# Editing a minibinder against an Alteromonas MGMT family protein

The target is an MGMT family protein from Alteromonas.

Target sequence: MPKKPACEQMLQVLKLVPVGRVVSYGQLADLAGLPGRARLAGRCLLQCEETVPWHRVVRSDGRLAFSAGFAQFTEQRILLTDEGISVINGRVKMREVVWKPDLYTLLVELSG

Starting binder sequence: QSAAERFIEAFREMLEYALREFEETGDKEAADERLDDIFDIAINYGYKSAYFDELMDMLDAVEEIIEANQ

Here is the predicted structure of the unmutated complex.
Amino acid sequence: MPKKPACEQMLQVLKLVPVGRVVSYGQLADLAGLPGRARLAGRCLLQCEETVPWHRVVRSDGRLAFSAGFAQFTEQRILLTDEGISVINGRVKMREVVWKPDLYTLLVELSG
Amino acid sequence: QSAAERFIEAFREMLEYALREFEETGDKEAADERLDDIFDIAINYGYKSAYFDELMDMLDAVEEIIEANQ
């Protein structure tokens, strides 16, 4: 089957991340079928015009997407906190909040 | 040569260095760290610029090469 456009694939996976869970940029790219493309995932989110749960995407070490000097840092922290995810020193505890999808279900949702 | 053109050239050089370093060492983890640093530079200094897409096109190309050669 032909693959969907890369950014569309990233956003489709992102929309499946449940409330209270996060993914890293690398994990998002891996699940979208584009392993090694973490920076492409970042670009897609920056240029995305539709409303997506971008706040559920963090760096691999749990740091939030933006440096603390950006308004988006505070926005992401608030959104994550509203979902019950603790943000301490600009990081989430990845082991506690990382999304662990059922790969079969994920493949069915993305094949559509 | 404009300030934007000088920045774009410097950005390209950072990516070329990262690619050469990966080709010499094979160290994917180090390459990822370097690409993350370069991506942050694009955000901090180029996100709202008219040339942001050009910066990201260069970064995407290097990222794709590294992924293909691991």

All structures and binding outcomes here come from computation, and none has been measured.

## Glu63→Tyr and Glu64→Ser

Do Glu63→Tyr and Glu64→Ser, together in the binder's third helix, affect how it binds the target?

Prediction: They seem to, and binding weakens greatly.

The binder's Glu63 forms salt bridges with target Arg37 and Arg39 and hydrogen-bonds to the backbone of target Ala38, Arg39 and Leu40. Its neighbour Glu64 only grazes target Arg37. The variant loses both negative charges and cannot be placed reliably on the target. Glu63 looks the costlier loss, though this pair cannot establish that. The starting design remains the baseline, the best design so far.

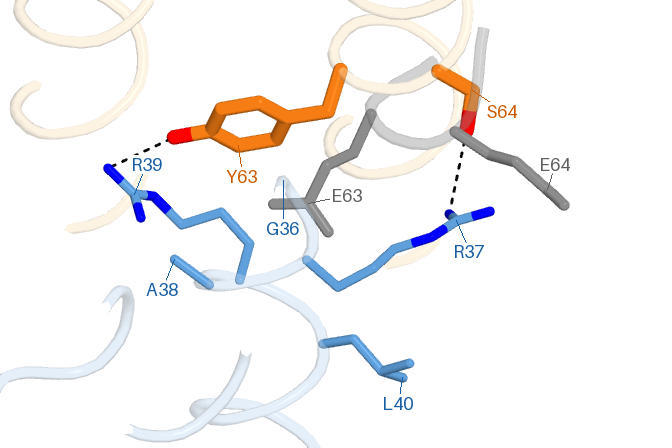
Glu63→Tyr and Glu64→Ser beside target Gly36 to Leu40, with old side chains in gray, new ones in orange and target residues in blue. These views use one predicted model apiece and draw its polar contacts as dashes; only those that persist from model to model count as bonds in the text.

## Glu13→Gly

With Glu13→Gly in the binder's first helix, is binding tightened or loosened?

Prediction: Loosened, by the look of it.

Glu13 has no lasting contact with the target, so no lost contact explains why the variant's position becomes uncertain. Glycine's flexible backbone tends to destabilize helices, which may unsettle the binder's fold. The edit is dropped.

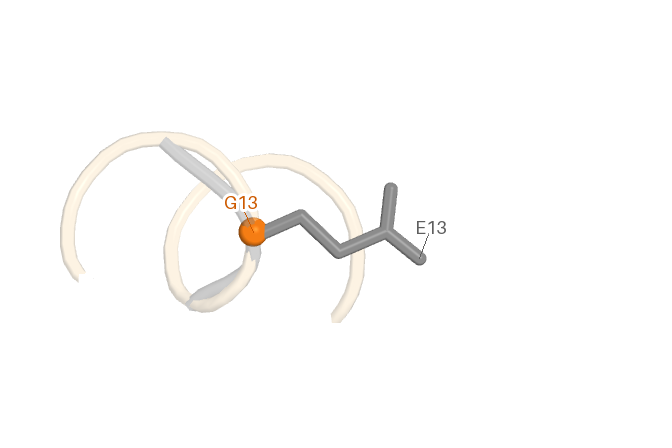
Glu13→Gly, overlaid on the earlier design's pose, with no target residue near enough to draw.

## Tyr47→Ser and Glu67→Arg

What is the verdict on Tyr47→Ser with Glu67→Arg: tighter, looser or the same binding?

Prediction: Looser.

Tyr47, in a binder loop, rests against target Leu46 and hydrogen-bonds to its backbone. Glu67, in the third helix, lies against target Pro35 and Gly36. No dependable binding arrangement emerges for the variant. Serine removes the ring, while arginine brings positive charge near target Arg37, and either could be responsible. Neither is kept.

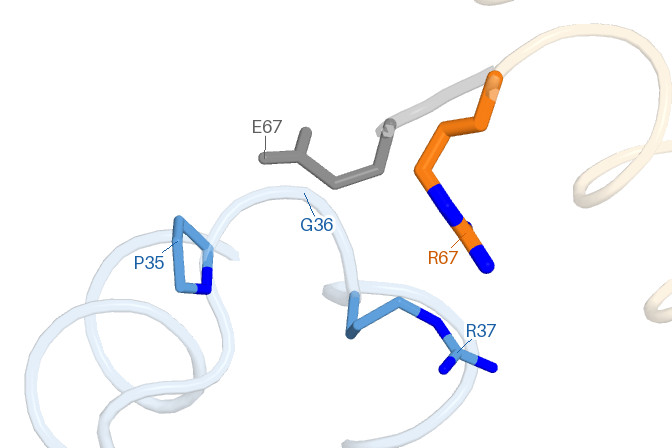
Glu67→Arg beside target Pro35, Gly36 and Arg37.

## Glu64→Asp and Glu67→Asp

Is the variant with Glu64→Asp and Glu67→Asp a weaker or stronger partner for the target?

Prediction: Much weaker, it appears.

Both third-helix edits keep the negative charge but shorten the side chain by one carbon. The original glutamates touch the target's Pro35 to Arg37 loop, whereas the variant finds no convincing placement. Shorter reach may matter, as may aspartate's poorer fit in a helix. The effects of the two edits cannot be separated, and the baseline stands.

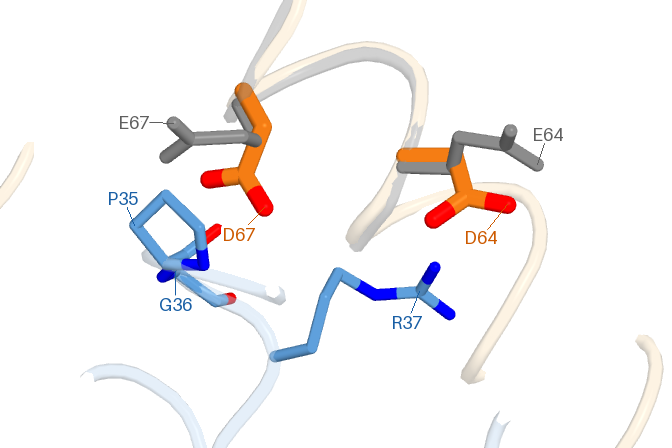
Glu64→Asp and Glu67→Asp, overlaid on the earlier design's pose, beside target Pro35, Gly36 and Arg37.

## Glu63→Tyr

Does Glu63→Tyr on its own affect how the binder binds?

Prediction: It seems to, and binding weakens sharply.

Even with the binder's Glu64 intact, the model cannot settle on a complex. Glutamate's carboxylate can pair with two target arginines while accepting hydrogen bonds from successive backbone NH groups. A neutral, bulky tyrosine probably cannot reproduce that arrangement. Glu63 stays.

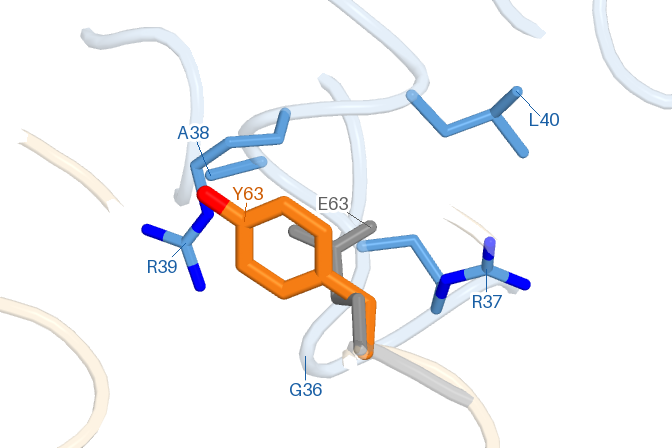
Glu63→Tyr, overlaid on the earlier design's pose, beside target Gly36 to Leu40.

## Phe39→Trp

With Phe39→Trp in the binder's second helix, is binding tightened or loosened?

Prediction: Tightened, by the look of it.

The binder's Phe39 sits against target Arg39, Gly42 and Leu46. Tryptophan keeps these partners and also reaches target Arg43, although binder Ile43 loses touch with target Leu46. Glycine has no side chain, so it leaves room on the target helix that a broader ring can plausibly cover, between the long arginine side chains. Trp39 joins the baseline.

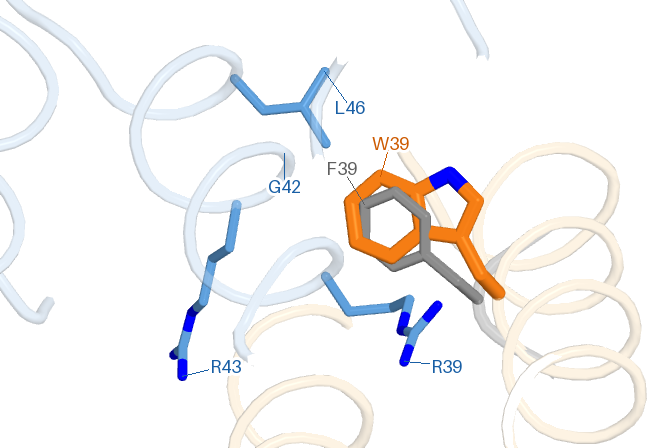
Phe39→Trp against target Arg39, Gly42, Arg43 and Leu46.

## Met56→Arg

What is the verdict on Met56→Arg: tighter, looser or the same binding?

Prediction: Far looser.

Met56, in the binder's third helix, lies against target Arg43, which also forms salt bridges with binder Asp53, Asp57 and Asp60. The variant has no trustworthy docked position. Arginine replaces a flexible, nonpolar side chain with a positive one that probably repels target Arg43 and competes for those aspartates. Met56 stays.

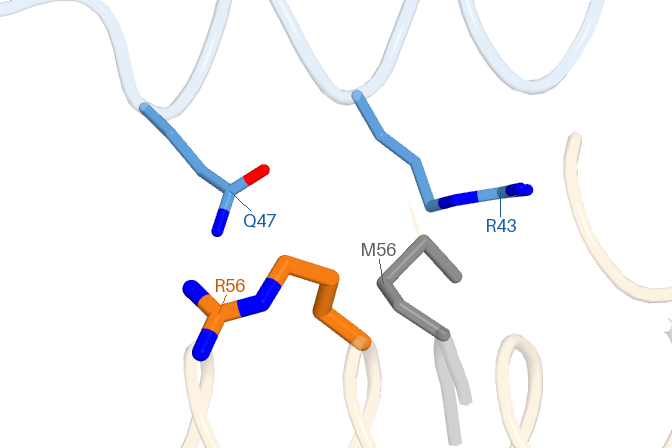
Met56→Arg near target Arg43 and Gln47.

## Asn44→Glu

Is the Asn44→Glu variant a weaker or stronger partner for the target?

Prediction: Stronger, it appears.

Asn44, in the binder's second helix, only brushes target Ser67 and Phe70, and glutamate brushes just Phe70. These contacts do not explain the gain. Glutamate favors helices more than asparagine does, and its charge may suit this arginine-rich face of the target. Glu44 is carried forward with Trp39.

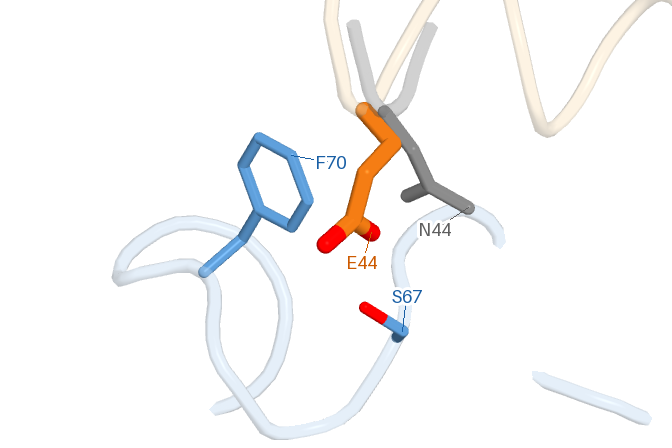
Asn44→Glu near target Ser67 and Phe70.

## Trp39→Gln

Does Trp39→Gln in the binder's second helix affect binding?

Prediction: It seems to, and binding weakens greatly.

The tryptophan covers target Arg39, Gly42, Arg43 and Leu46. With smaller, polar glutamine, the binder has no well-defined place on the target. Taken with the phenylalanine result, this suggests that the site rewards a broad aromatic surface. Trp39 is retained.

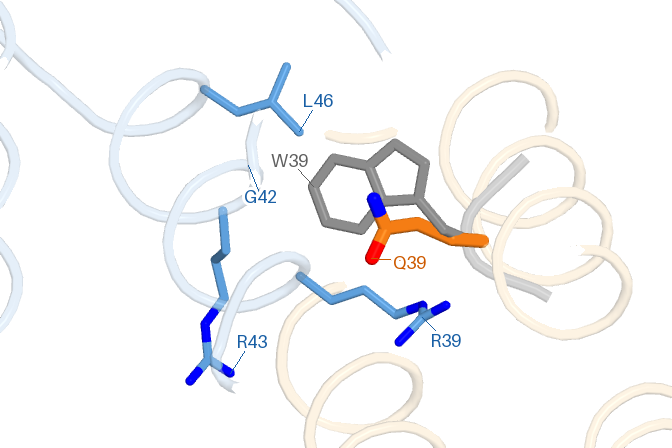
Trp39→Gln beside target Arg39, Gly42, Arg43 and Leu46.

## Ile43→Leu and Asp53→His

With Ile43→Leu and Asp53→His, is binding tightened or loosened?

Prediction: Loosened a great deal, by the look of it.

In the baseline, Ile43 of the binder's second helix nestles against target Phe66 and Phe70. Asp53, in the third helix, forms a salt bridge with target Arg43 and a hydrogen bond with target Gln47. The variant's placement is unreliable. Leucine changes the side chain's branching and histidine removes a negative charge, so the cost could lie in shape, charge or both. Both edits are discarded.

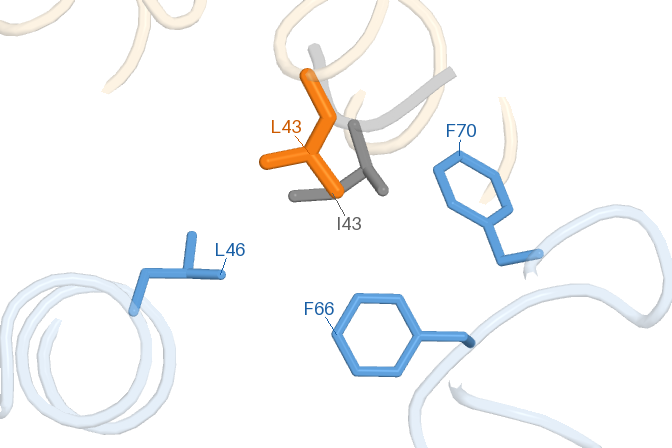
Ile43→Leu near target Leu46, Phe66 and Phe70.

## Asp40→Gln

What is the verdict on Asp40→Gln: tighter, looser or the same binding?

Prediction: Much looser.

Asp40, in the binder's second helix, forms a salt bridge with target Arg59. Glutamine instead hydrogen-bonds to the backbone of target Ala65, and the interface shifts. Binder Glu44 gains hydrogen bonds to target Ser67, and binder Ile43 trades target Phe70 for Leu46. Binder Leu59 loses target Arg39, and binder Asp60 loses its backbone hydrogen bond with target Arg37. The new hydrogen bonds apparently cannot replace the charge pair and the other lost contacts. Asp40 stays.

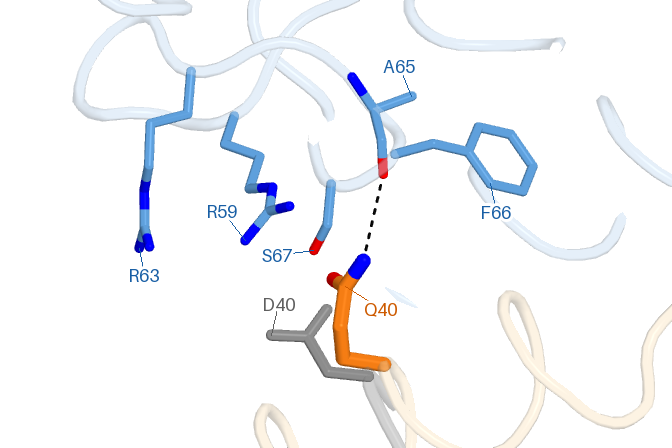
Asp40→Gln near target Arg59, Arg63, Ala65, Phe66 and Ser67.

## Met56→Leu

Is the Met56→Leu variant a weaker or stronger partner for the target?

Prediction: Far weaker, it appears.

Leucine still touches target Arg43 and adds a backbone hydrogen bond with it. Binder Glu44 and Tyr47 also gain contacts, with target Ser67 and Phe70 respectively. However, binder Asp53 loses its salt bridge to target Arg43, binder Ile43 loses target Phe70, and binder Leu59 loses target Arg39. Since both arginine and leucine fare poorly, position 56 may need a side chain that is unbranched and flexible as well as nonpolar. The baseline keeps methionine.

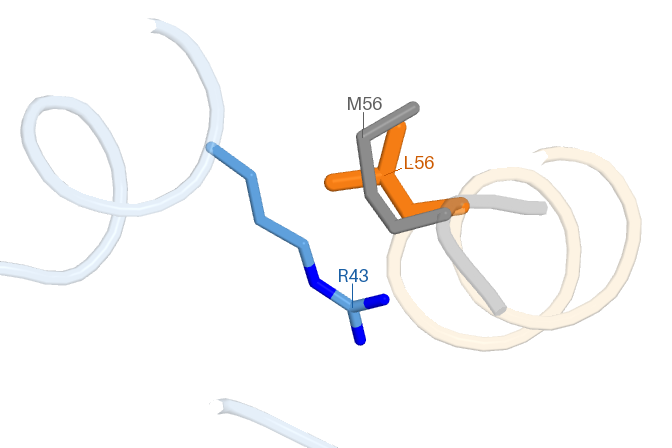
Met56→Leu against target Arg43.

## Asp60→Glu

Does Asp60→Glu in the binder's third helix affect binding?

Prediction: It seems to, and binding weakens.

The aspartate has a salt bridge with target Arg43 and a backbone hydrogen bond with target Arg37. Glutamate keeps the salt bridge and leans on Arg43, but the bond to Arg37 disappears. With the charge unchanged, the extra length probably spoils the local geometry. The edit is dropped.

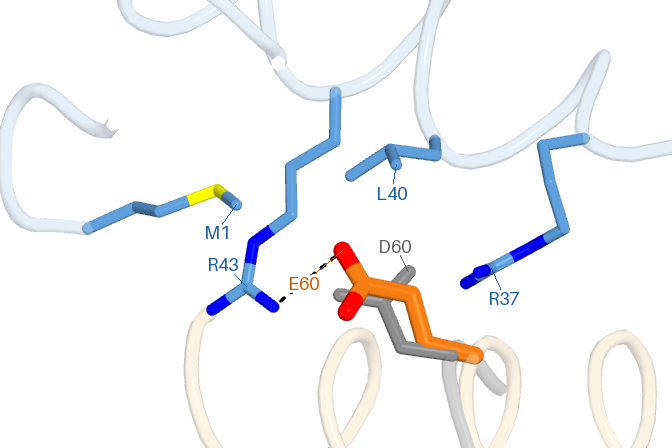
Asp60→Glu near target Met1, Arg37, Leu40 and Arg43.

## Glu63→Trp

With Glu63→Trp, is binding tightened or loosened?

Prediction: Greatly loosened, by the look of it.

The binder gives up the carboxylate that engages target Arg37, Arg39 and the nearby backbone, and no reliable complex emerges. Tryptophan suits binder position 39, which also touches target Arg39, but this site seems to require a charged hydrogen-bond acceptor. Glu63 is retained.

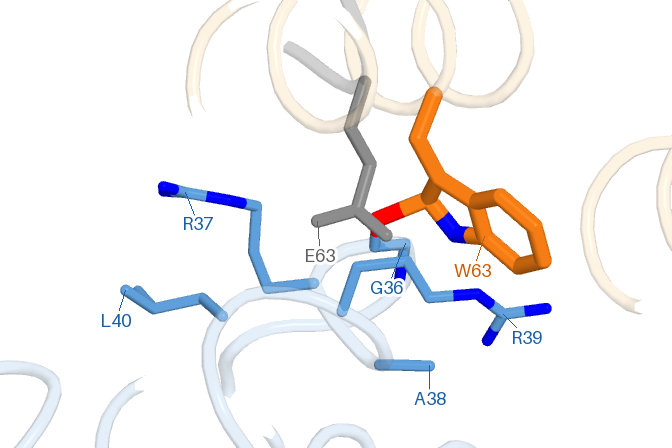
Glu63→Trp beside target Gly36 to Leu40.

## Leu59→Ser and Glu63→Asp

What is the verdict on Leu59→Ser with Glu63→Asp: tighter, looser or the same binding?

Prediction: Far looser.

Both original residues meet target Arg39 from the binder's third helix, Leu59 by packing and Glu63 through its polar network. The variant cannot be docked with any certainty. Aspartate keeps the charge but may fall short of the target backbone, while serine removes nonpolar support for the arginine. Neither edit can be blamed alone, and neither is kept.

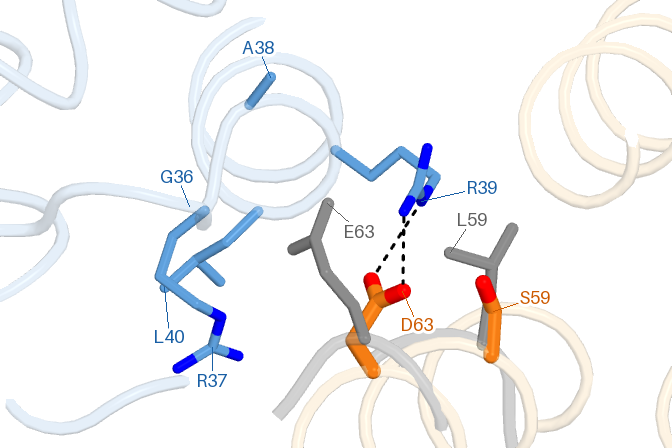
Glu63→Asp and Leu59→Ser beside target Gly36 to Leu40.

## Tyr47→Phe

Is the Tyr47→Phe variant a weaker or stronger partner for the target?

Prediction: Weaker, it appears.

In the current baseline, this binder loop residue simply rests on target Leu46. Phenylalanine also reaches target Phe66 and Phe70, and binder Glu44 gains a hydrogen bond to target Ser67. Yet binder Ile43, Asp53 and Leu59 lose their contacts with target Phe70, Arg43 and Arg39 respectively, just as with Met56→Leu. Without its hydroxyl, the ring may settle differently and pull the interface out of alignment. Tyr47 stays.

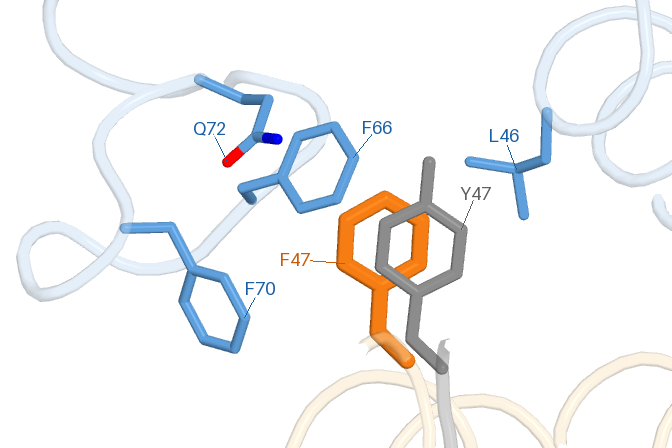
Tyr47→Phe near target Leu46, Phe66, Phe70 and Gln72.

## Glu63→Tyr with Trp39 and Glu44 in place

Does Glu63→Tyr affect binding now that the binder carries Trp39 and Glu44?

Prediction: It seems to, and binding again weakens sharply.

Tyrosine removes the charge that pairs with target Arg37 and Arg39, and the binder's position is once more unresolved. The gains in the second helix apparently cannot make up for losing the glutamate's salt bridges and backbone hydrogen bonds. The baseline is unchanged.

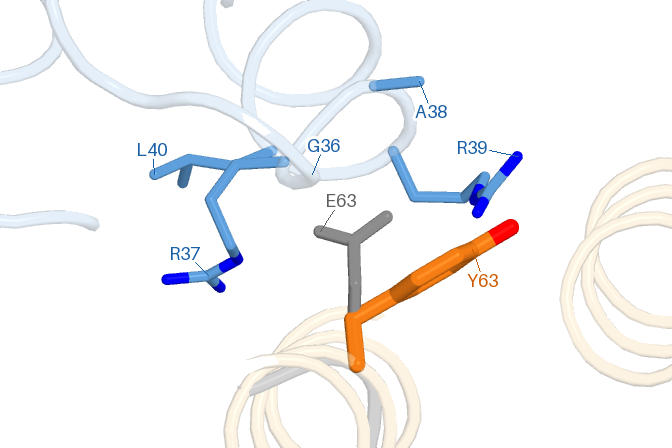
Glu63→Tyr, overlaid on the earlier design's pose, beside target Gly36 to Leu40.

## Arg20→Ala and Ala30→Asp

With Arg20→Ala and Ala30→Asp, is binding tightened or loosened?

Prediction: Tightened, by the look of it.

These positions lie in the binder's first and second helices, and neither touches the target consistently, before or after. The only new contact is between binder Glu67 and target Arg37, which leaves the gain largely unexplained. Both edits make the binder more negative, which may suit the target's arginines, but neither can be credited alone. Both enter the baseline.

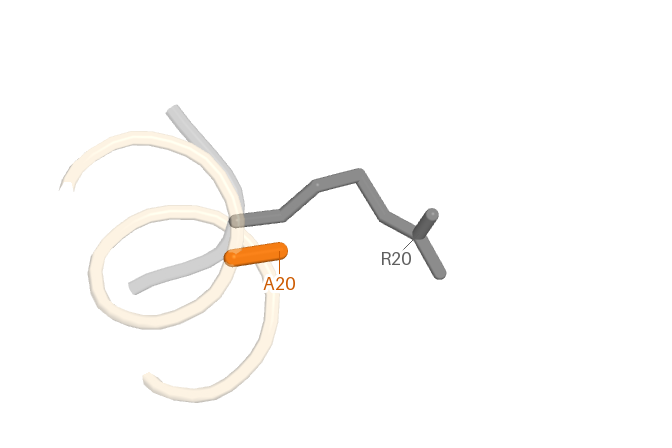
Arg20→Ala, with no target residue near enough to draw.

## The resulting design

The best design overall carries Arg20→Ala, Ala30→Asp, Phe39→Trp and Asn44→Glu. It is predicted to bind far better than the starting design, with a confidently modelled interface.

Final binder sequence: QSAAERFIEAFREMLEYALAEFEETGDKEDADERLDDIWDIAIEYGYKSAYFDELMDMLDAVEEIIEANQ

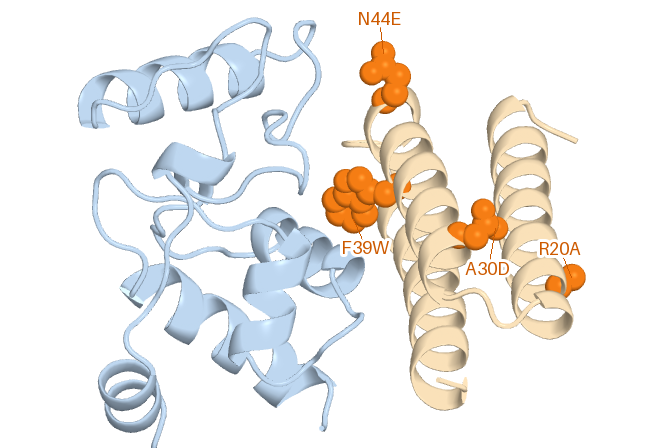
The final complex, with the target in pale blue, the binder in pale orange and side chains that differ from the start as orange spheres.

## What this target wants from a binder

The predictions favor well-placed acidic side chains facing the target's arginines. The clearest case is binder Glu63, which engages target Arg37, Arg39 and the adjoining backbone. Binder Asp40 pairs with target Arg59, and binder Asp60 is preferred to the longer glutamate. In the final model, binder Asp32 and Asp36 also pair with target Arg39, and binder Asp53 and Asp57 with target Arg43, though none of these is tested alone.

Among those charges, the predictions favor closely fitted packing: a broad tryptophan at binder position 39 over target Gly42, a flexible methionine at binder position 56 against target Arg43, and tyrosine at binder position 47 on target Leu46. Binder Ile43 and Leu59 support this core in the model. Added negative charge at the edge or away from the interface may also help, though that evidence is indirect.

The predictions argue against aromatic rings at binder position 63, a neutral amide at 39 or 40, arginine or leucine at 56, and glycine at 13 in the first helix. They also counsel caution with seemingly conservative swaps, which can gain a local contact while costing established ones elsewhere.